Researcher: This site on dihydrofolate reductase from Cytophagales mixes hydrophobic side chains with charged groups and loop backbone, so a binder must cover greasy surface without leaving polar groups buried and unpaired.

The target sequence is: MKISIITARSKNGVIGSNNSLPWKMPSDLRFFKQTTIGHYILVGRKTYETFTVPLPDRPAFVLTTKSDYEPKYKQDKTISILEEGIQKAKEQNENELFIIGGGEIYKQALDKNLITHMYITEIDAIVEGDTFFPDFEESEWKIIRKDDFTAGEKNDYDYSFVFYEKK

The starting minibinder, 84 residues long, is: MSEEERRLEEELAEYVRRYDAYDLLMEFAGYFSRAPIAVLADLAENDPEAFGRAAKEQFLKAGGTLEKLRDILRRAEEEARRRQ

Modelled complex:
Amino acid sequence: MKISIITARSKNGVIGSNNSLPWKMPSDLRFFKQTTIGHYILVGRKTYETFTVPLPDRPAFVLTTKSDYEPKYKQDKTISILEEGIQKAKEQNENELFIIGGGEIYKQALDKNLITHMYITEIDAIVEGDTFFPDFEESEWKIIRKDDFTAGEKNDYDYSFVFYEKK
Amino acid sequence: MSEEERRLEEELAEYVRRYDAYDLLMEFAGYFSRAPIAVLADLAENDPEAFGRAAKEQFLKAGGTLEKLRDILRRAEEEARRRQ
């Protein structure tokens, strides 16, 4: 089973600012949907609580230390550690589990050496922010695919979709 | 829920029936992270009335105001008309 991070970051590693995006990148939002639909997602409780409806065809494992937490939606399940979500996804015959954030969850997954793949949208900008993608040792990862795009009419910045595989 | 809230919900739903929802959603980028915006994008495609309710609710929860939401919608509608 693939265990994949999906994120978008600036050149200076920013993934968020004040619980919001410091950019308008509609092509990244379309990529996120196209890539994750039909798969289980793993999400931190704080991010999950911002949902007002469930993500269609993306049942969630909600990571929290709160022992009595009940997920908002029937398709979703609470987990207490990342490994629990990985095991439950395997039991469902999942072929790719997506870790969608936030930043603490990305850091835990990388620190535990659990990640097999990363989908990183590299946004060609330096922006201010308060949430960063964790440092990782790039020599441990192989770039399988890199697609480069210009901003065009609707995106704020030039960007690349970069697919990493753990060596 | 106020009459203004109900009207804004209906106007948001009407926008995504007629125009590209991503143009409206980019006006929310400064209020939401990636995953909440993705939730709204999926909803806009499948259920415009539910989108109108969810978008208004999420915007207010994020610290938005009804006045700001009205301004966002007006700007998005004006821009969409210029492109036709």

Modeller: All structures and outcomes here are computed rather than measured, with each substitution's effect inferred from the predicted interface. The binder meets the target mainly through helices 2 and 3 and the loop between them.

Researcher: Do methionine in place of Leu43 and arginine in place of Glu45, both in helix 3, leave the target bound more firmly than the starting design does?

Modeller: No, less firmly, by prediction. Leu43 rests against target Val53, and Glu45 forms a salt bridge with target Lys33. Arginine might repel that lysine, but the mutant has no reliable pose to show it. The starting design stays.

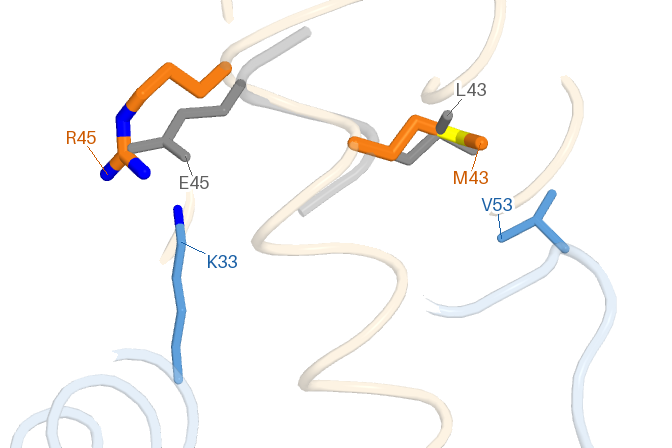
Methionine in place of Leu43 and arginine in place of Glu45, with old side chains gray, new ones orange, and target Lys33 and Val53 blue. Here and below, any dashes link polar atoms that lie close in one sampled model; the text counts only contacts that most of the models share.

Researcher: Does binding survive glutamine in place of Glu27 in helix 2 and proline in place of Ala35 in helix 3?

Modeller: It is predicted to weaken. Glu27 pairs with target Lys24, and Ala35 touches target Phe51. The mutant's placement is uncertain, but glutamine removes a charge and proline may strain the helix.

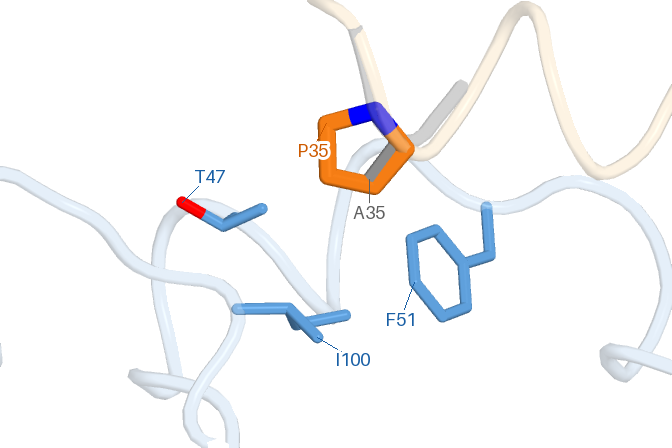
Proline in place of Ala35, with target Thr47, Phe51 and Ile100.

Researcher: With tyrosine in place of Phe32 in the loop and histidine in place of Gln58 in helix 4, does the mutant bind more tightly?

Modeller: No, modelled binding is weaker. Binder Phe32 hydrogen-bonds to target Leu21, backbone to backbone, and Gln58 to target Thr52. Tyrosine could in principle keep the backbone bond, but without a trustworthy pose the cause stays open.

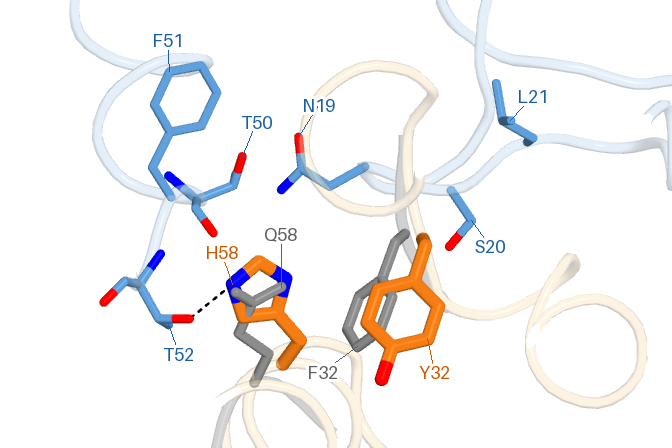
Histidine in place of Gln58 and tyrosine in place of Phe32, with target Leu21 and Thr52.

Researcher: What is the expected effect of serine in place of Asp42 in helix 3 and glutamate in place of Gln58?

Modeller: They are expected to diminish binding. Asp42 forms salt bridges with target Lys33 and Arg58, which neutral serine cannot do. The side chain facing target Thr52 changes too, and the new contacts are unresolved.

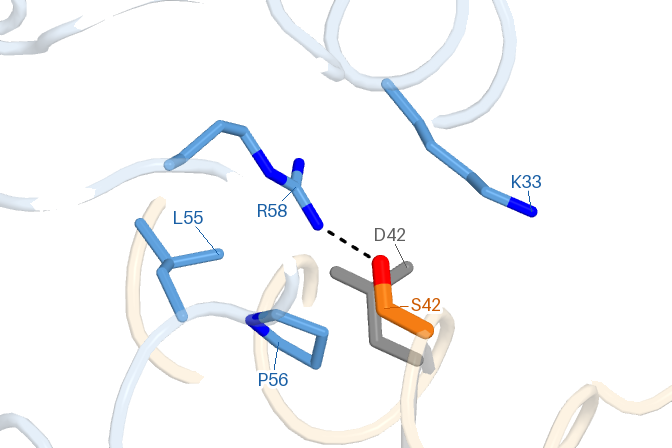
Serine in place of Asp42, with target Lys33, Pro56 and Arg58.

Researcher: Is binding better with lysine in place of Tyr22 in helix 2 and leucine in place of Lys61 in helix 4?

Modeller: No, it is predicted to be far worse, with no dependable pose. Tyr22 lies against target Leu29 and Arg30, where lysine would trade an aromatic ring for a potentially repelling charge. Any relief from removing Lys61's charge near target Lys72 appears insufficient.

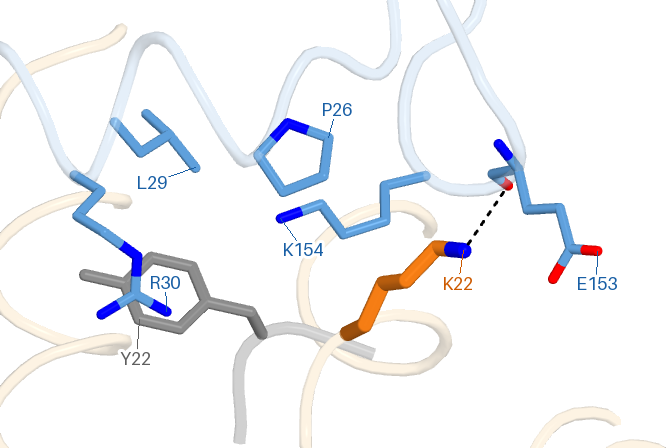
Lysine in place of Tyr22, with target Leu29 and Arg30.

Researcher: Would you expect arginine in place of both Ala29 in helix 2 and Asn46 in helix 3 to loosen the hold?

Modeller: No, the predicted hold tightens. Arg29 keeps the backbone hydrogen bond to target Leu21 and adds packing against target Trp23 and Lys24. Asn46 has no consistent partner, whereas Arg46 reaches target Pro56 and pairs with target Asp57. Binder Gln58 also gains a bond to target Thr50's backbone. Longer reach may help at either position, and this becomes the best design so far.

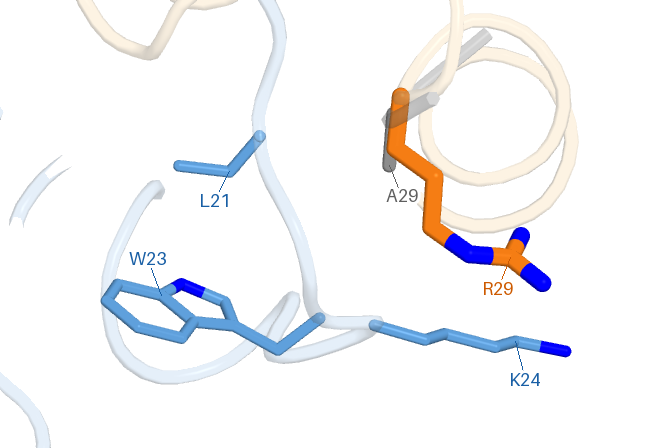
Arginine in place of Ala29, with target Leu21, Trp23 and Lys24.

Researcher: Do tyrosine in place of Arg34 and isoleucine in place of Pro36, early in helix 3, leave the target bound more firmly than that?

Modeller: No, far less firmly in the prediction. Arg34 pairs with target Asp28, bonds to target Ile6's backbone and leans on target Thr7 and Phe32. Pro36 sits against target Thr50 and Phe51. The mutant cannot be placed reliably, so either substitution could be responsible.

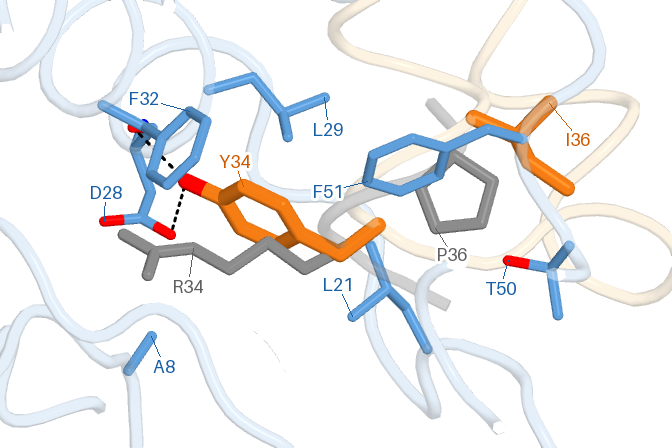
Tyrosine in place of Arg34 and isoleucine in place of Pro36, with target Asp28, Phe32, Thr50 and Phe51.

Researcher: Does binding stay intact with proline in place of Glu45 and leucine in place of Arg46?

Modeller: No, computed binding weakens. Leucine still touches target Pro56, but the salt bridges to target Lys33 and Asp57 disappear. Proline finds no stable partner and, lacking a backbone NH, may disturb helix 3.

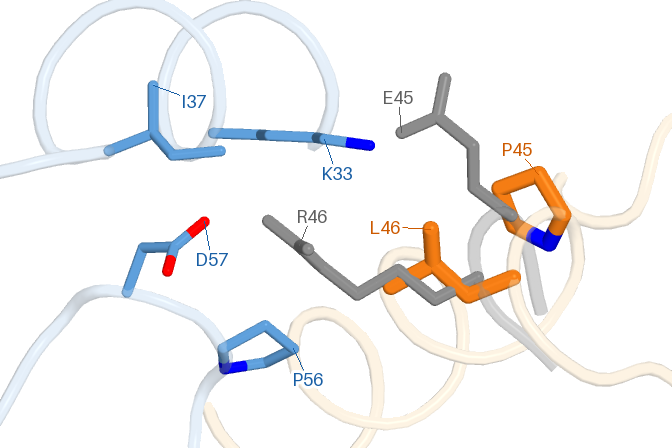
Leucine in place of Arg46 and proline in place of Glu45, with target Lys33, Pro56 and Asp57.

Researcher: Does the mutant with tyrosine in place of Arg34 and tryptophan in place of Arg46 bind more tightly?

Modeller: No, predicted binding is weaker. Tyr34 nestles against target Leu21, Leu29 and Phe32, and hydrogen-bonds to target Asp28 instead of forming a salt bridge. Trp46 keeps target Pro56 but loses target Asp57, and binder Gln58 releases target Thr50. The lost polar contacts may outweigh the new packing.

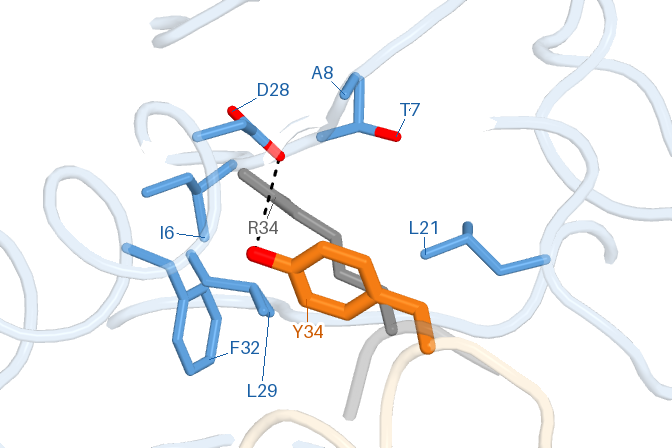
Tyrosine in place of Arg34, with target Leu21, Asp28, Leu29 and Phe32.

Researcher: What should glutamate in place of Asp23 and phenylalanine in place of Met26, both in helix 2, do to binding?

Modeller: They are expected to diminish it. The acid switches partners from target Lys154 to target Lys24. Phe26 adds target Trp23 to methionine's contacts, but binder Glu27 loses its salt bridge, and binder Arg29 its packing against target Trp23 and Lys24. The larger side chains may displace their neighbours.

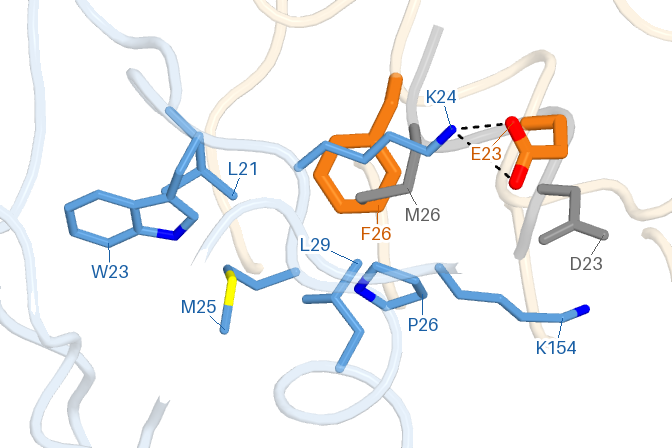
Phenylalanine in place of Met26 and glutamate in place of Asp23, with target Trp23, Lys24 and Lys154.

Researcher: Is binding better with tyrosine in place of Arg34 and threonine in place of Val39, also in helix 3?

Modeller: Better, yes, as modelled. Tyr34 gives up the salt bridge to target Asp28 and again meets target Leu21, Leu29 and Phe32. Threonine, shaped like valine, keeps target Phe51, Val53 and Leu55 while hydrogen-bonding to target Thr52, although binder Gln58 loses its hydrogen bonds. Since Tyr34 also appears in losing mutants, its partner substitution seems to matter. Both carry forward.

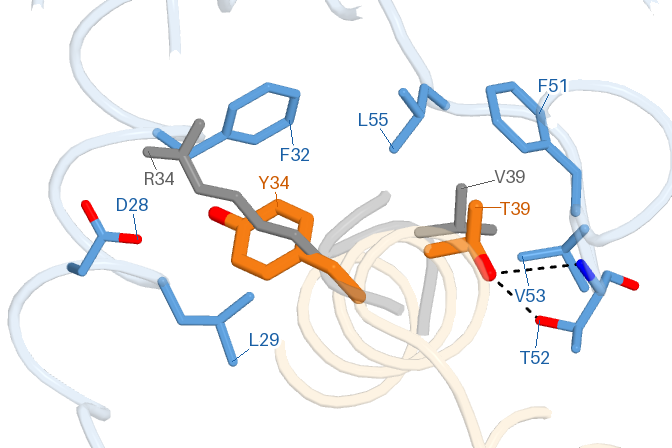
Tyrosine in place of Arg34 and threonine in place of Val39, with target Leu29, Phe32, Phe51 and Thr52.

Researcher: Would methionine in place of Ala35 and lysine in place of Gln58 loosen the hold?

Modeller: No, they are predicted to tighten it. Alanine reaches only target Phe51, while flexible methionine also reaches target Phe32, Leu55 and Ile100, plausibly filling a hydrophobic pocket. Lys58 stays against target Thr52, and binder Thr39 keeps only its bond to that residue's backbone. The effects are not separated, and both substitutions join the best design so far.

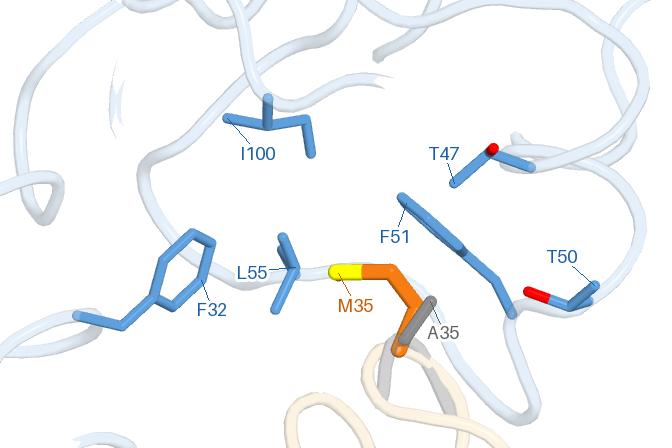
Methionine in place of Ala35, with target Phe32, Phe51, Leu55 and Ile100.

Researcher: Is the target bound more firmly with glutamate in place of Asp20, in the loop before helix 2, and threonine in place of Tyr22?

Modeller: No, less firmly, by prediction. Asp20 pairs with target Arg30 and Lys154, whereas glutamate only grazes that lysine, suggesting that charge alone is not enough. The smaller Thr22 keeps target Leu29 but loses target Arg30.

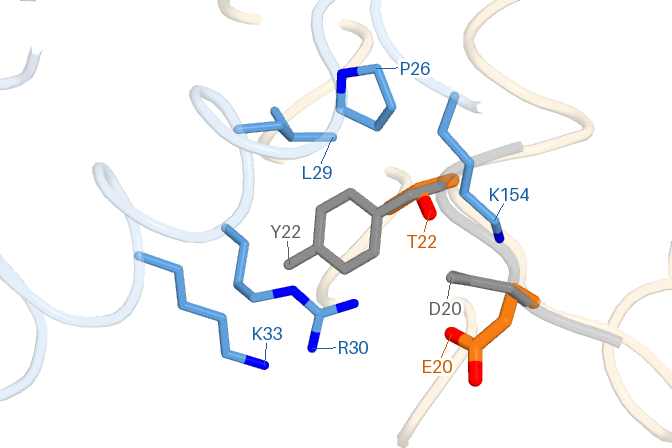
Threonine in place of Tyr22 and glutamate in place of Asp20, with target Leu29, Arg30 and Lys154.

Researcher: Does binding remain intact with serine in place of Met26 and, in helix 4, valine in place of Ala54?

Modeller: No, modelled binding weakens. Serine keeps target Lys24 and Pro26 but falls short of target Leu29, and binder Ile37 loses target Leu21. Position 54 hardly meets the target either way. Regained polar contacts from binder Glu27 and Thr39 apparently do not offset the lost packing.

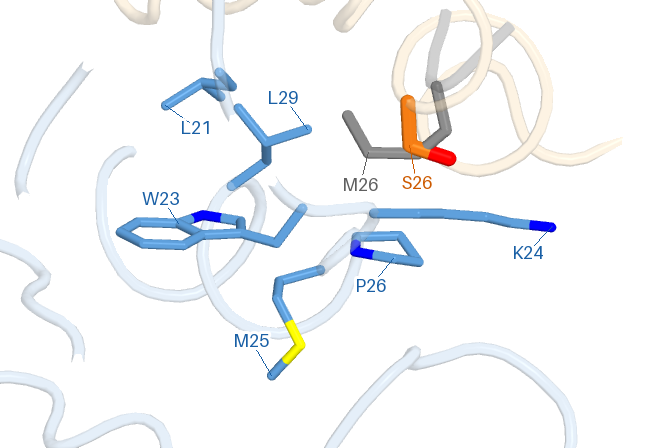
Serine in place of Met26, with target Lys24, Pro26 and Leu29.

Researcher: With proline in place of Ser33, in the loop before helix 3, and asparagine in place of Asp42, is binding tighter?

Modeller: No, it is predicted to be far weaker, and the pose is uncertain. Ser33 hydrogen-bonds to target Asn19 through the backbone, which proline may distort. Asparagine lacks the charge that pairs Asp42 with target Lys33 and Arg58.

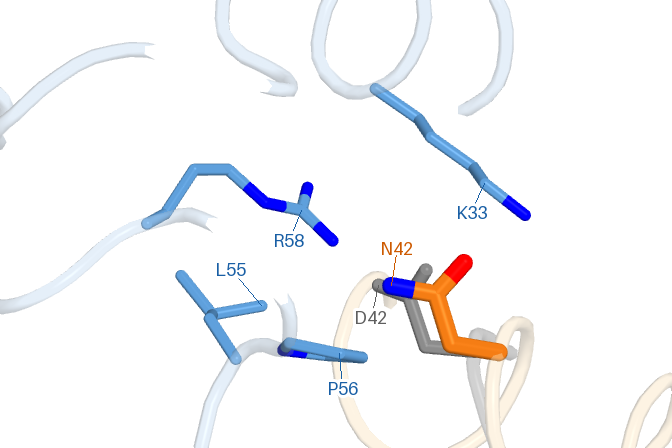
Asparagine in place of Asp42, laid onto the earlier design's pose, with target Lys33 and Arg58.

Researcher: What is the expected effect of leucine in place of Phe32, together with asparagine in place of Asp42?

Modeller: They are expected to diminish binding greatly. Leu32 keeps the backbone bond to target Leu21. Asn42 hydrogen-bonds to target Arg58, but the salt bridges vanish, and binder Lys58 leaves target Thr52. Every mutant neutralizing Asp42 fares worse, which implicates its charge, though none changes it alone.

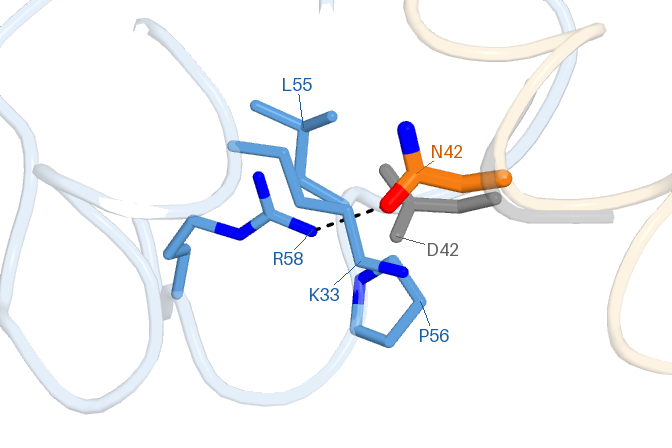
Asparagine in place of Asp42, with target Lys33, Pro56 and Arg58.

Researcher: Is binding better with glutamate in place of Arg29 and threonine in place of Ser33?

Modeller: No, computed binding is worse. Glu29 gains a salt bridge to target Lys24 but loses the backbone bond to target Leu21. Thr33 merely brushes the target, losing the bond to target Asn19. That backbone pairing may be worth more than the new charge pair.

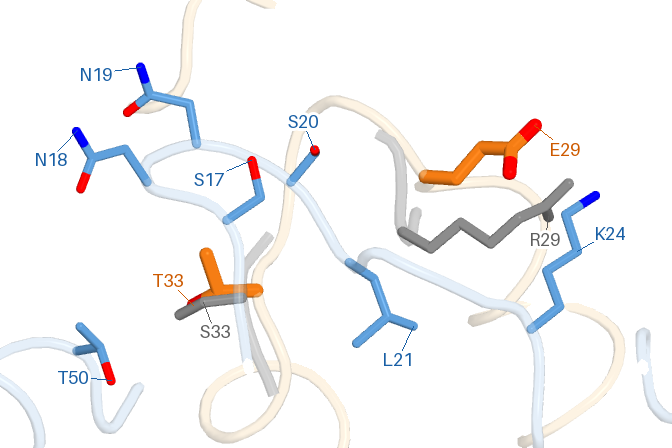
Threonine in place of Ser33 and glutamate in place of Arg29, with target Asn19, Leu21 and Lys24.

Researcher: Would you expect valine in place of Ser33 and alanine in place of Met35 to loosen the hold?

Modeller: Yes, the predicted hold loosens sharply. Val33 touches target Asn19 and Thr50 without serine's backbone bond, so branching, as in threonine, may not suit this loop. Ala35 keeps only target Phe51, probably leaving the pocket underfilled.

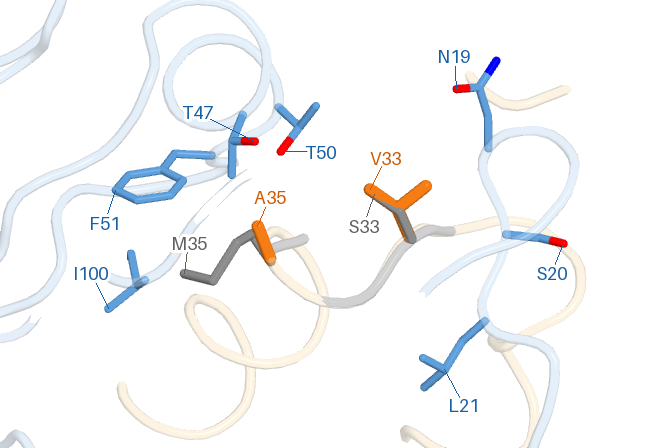
Alanine in place of Met35 and valine in place of Ser33, with target Asn19, Thr50, Phe51 and Ile100.

Researcher: Which design is best overall?

Modeller: The one carrying Arg29, Tyr34, Met35, Thr39, Arg46 and Lys58. It is predicted to bind far better than the start, with a confidently modelled interface.

Its sequence is: MSEEERRLEEELAEYVRRYDAYDLLMEFRGYFSYMPIATLADLAERDPEAFGRAAKEKFLKAGGTLEKLRDILRRAEEEARRRQ

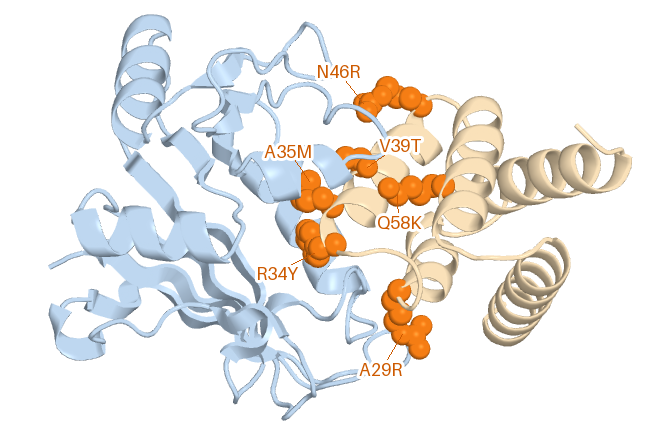
The final complex, with the target pale blue, the binder pale orange, and side chains that differ from the start as orange spheres.

Researcher: What does this target want from a binder?

Modeller: The substitutions come in pairs, so individual preferences are inferences. The predictions favor a helix 3 that fills the hydrophobic surface around target Leu29, Phe32, Phe51 and Leu55. That means a long nonpolar side chain at binder position 35, and tyrosine at 34 accompanied by a compact, hydrogen-bonding threonine at 39. In helix 2, they favor aromatic Tyr22 and flexible Met26 against target Leu29.

Around that core, they favor binder Asp42 and Glu45 facing target Lys33, with the aspartate also meeting target Arg58, and short acids at binder positions 20 and 23 facing target Lys154. Long arginines suit binder positions 29 and 46, while the binder backbone at 29, 32 and 33 pairs with target Leu21 and Asn19.

They disfavor neutralizing Asp42, shrinking binder residues 22, 26 or 35, crowding 26 with a ring, branching at 33, and introducing proline at 33, 35 or 45.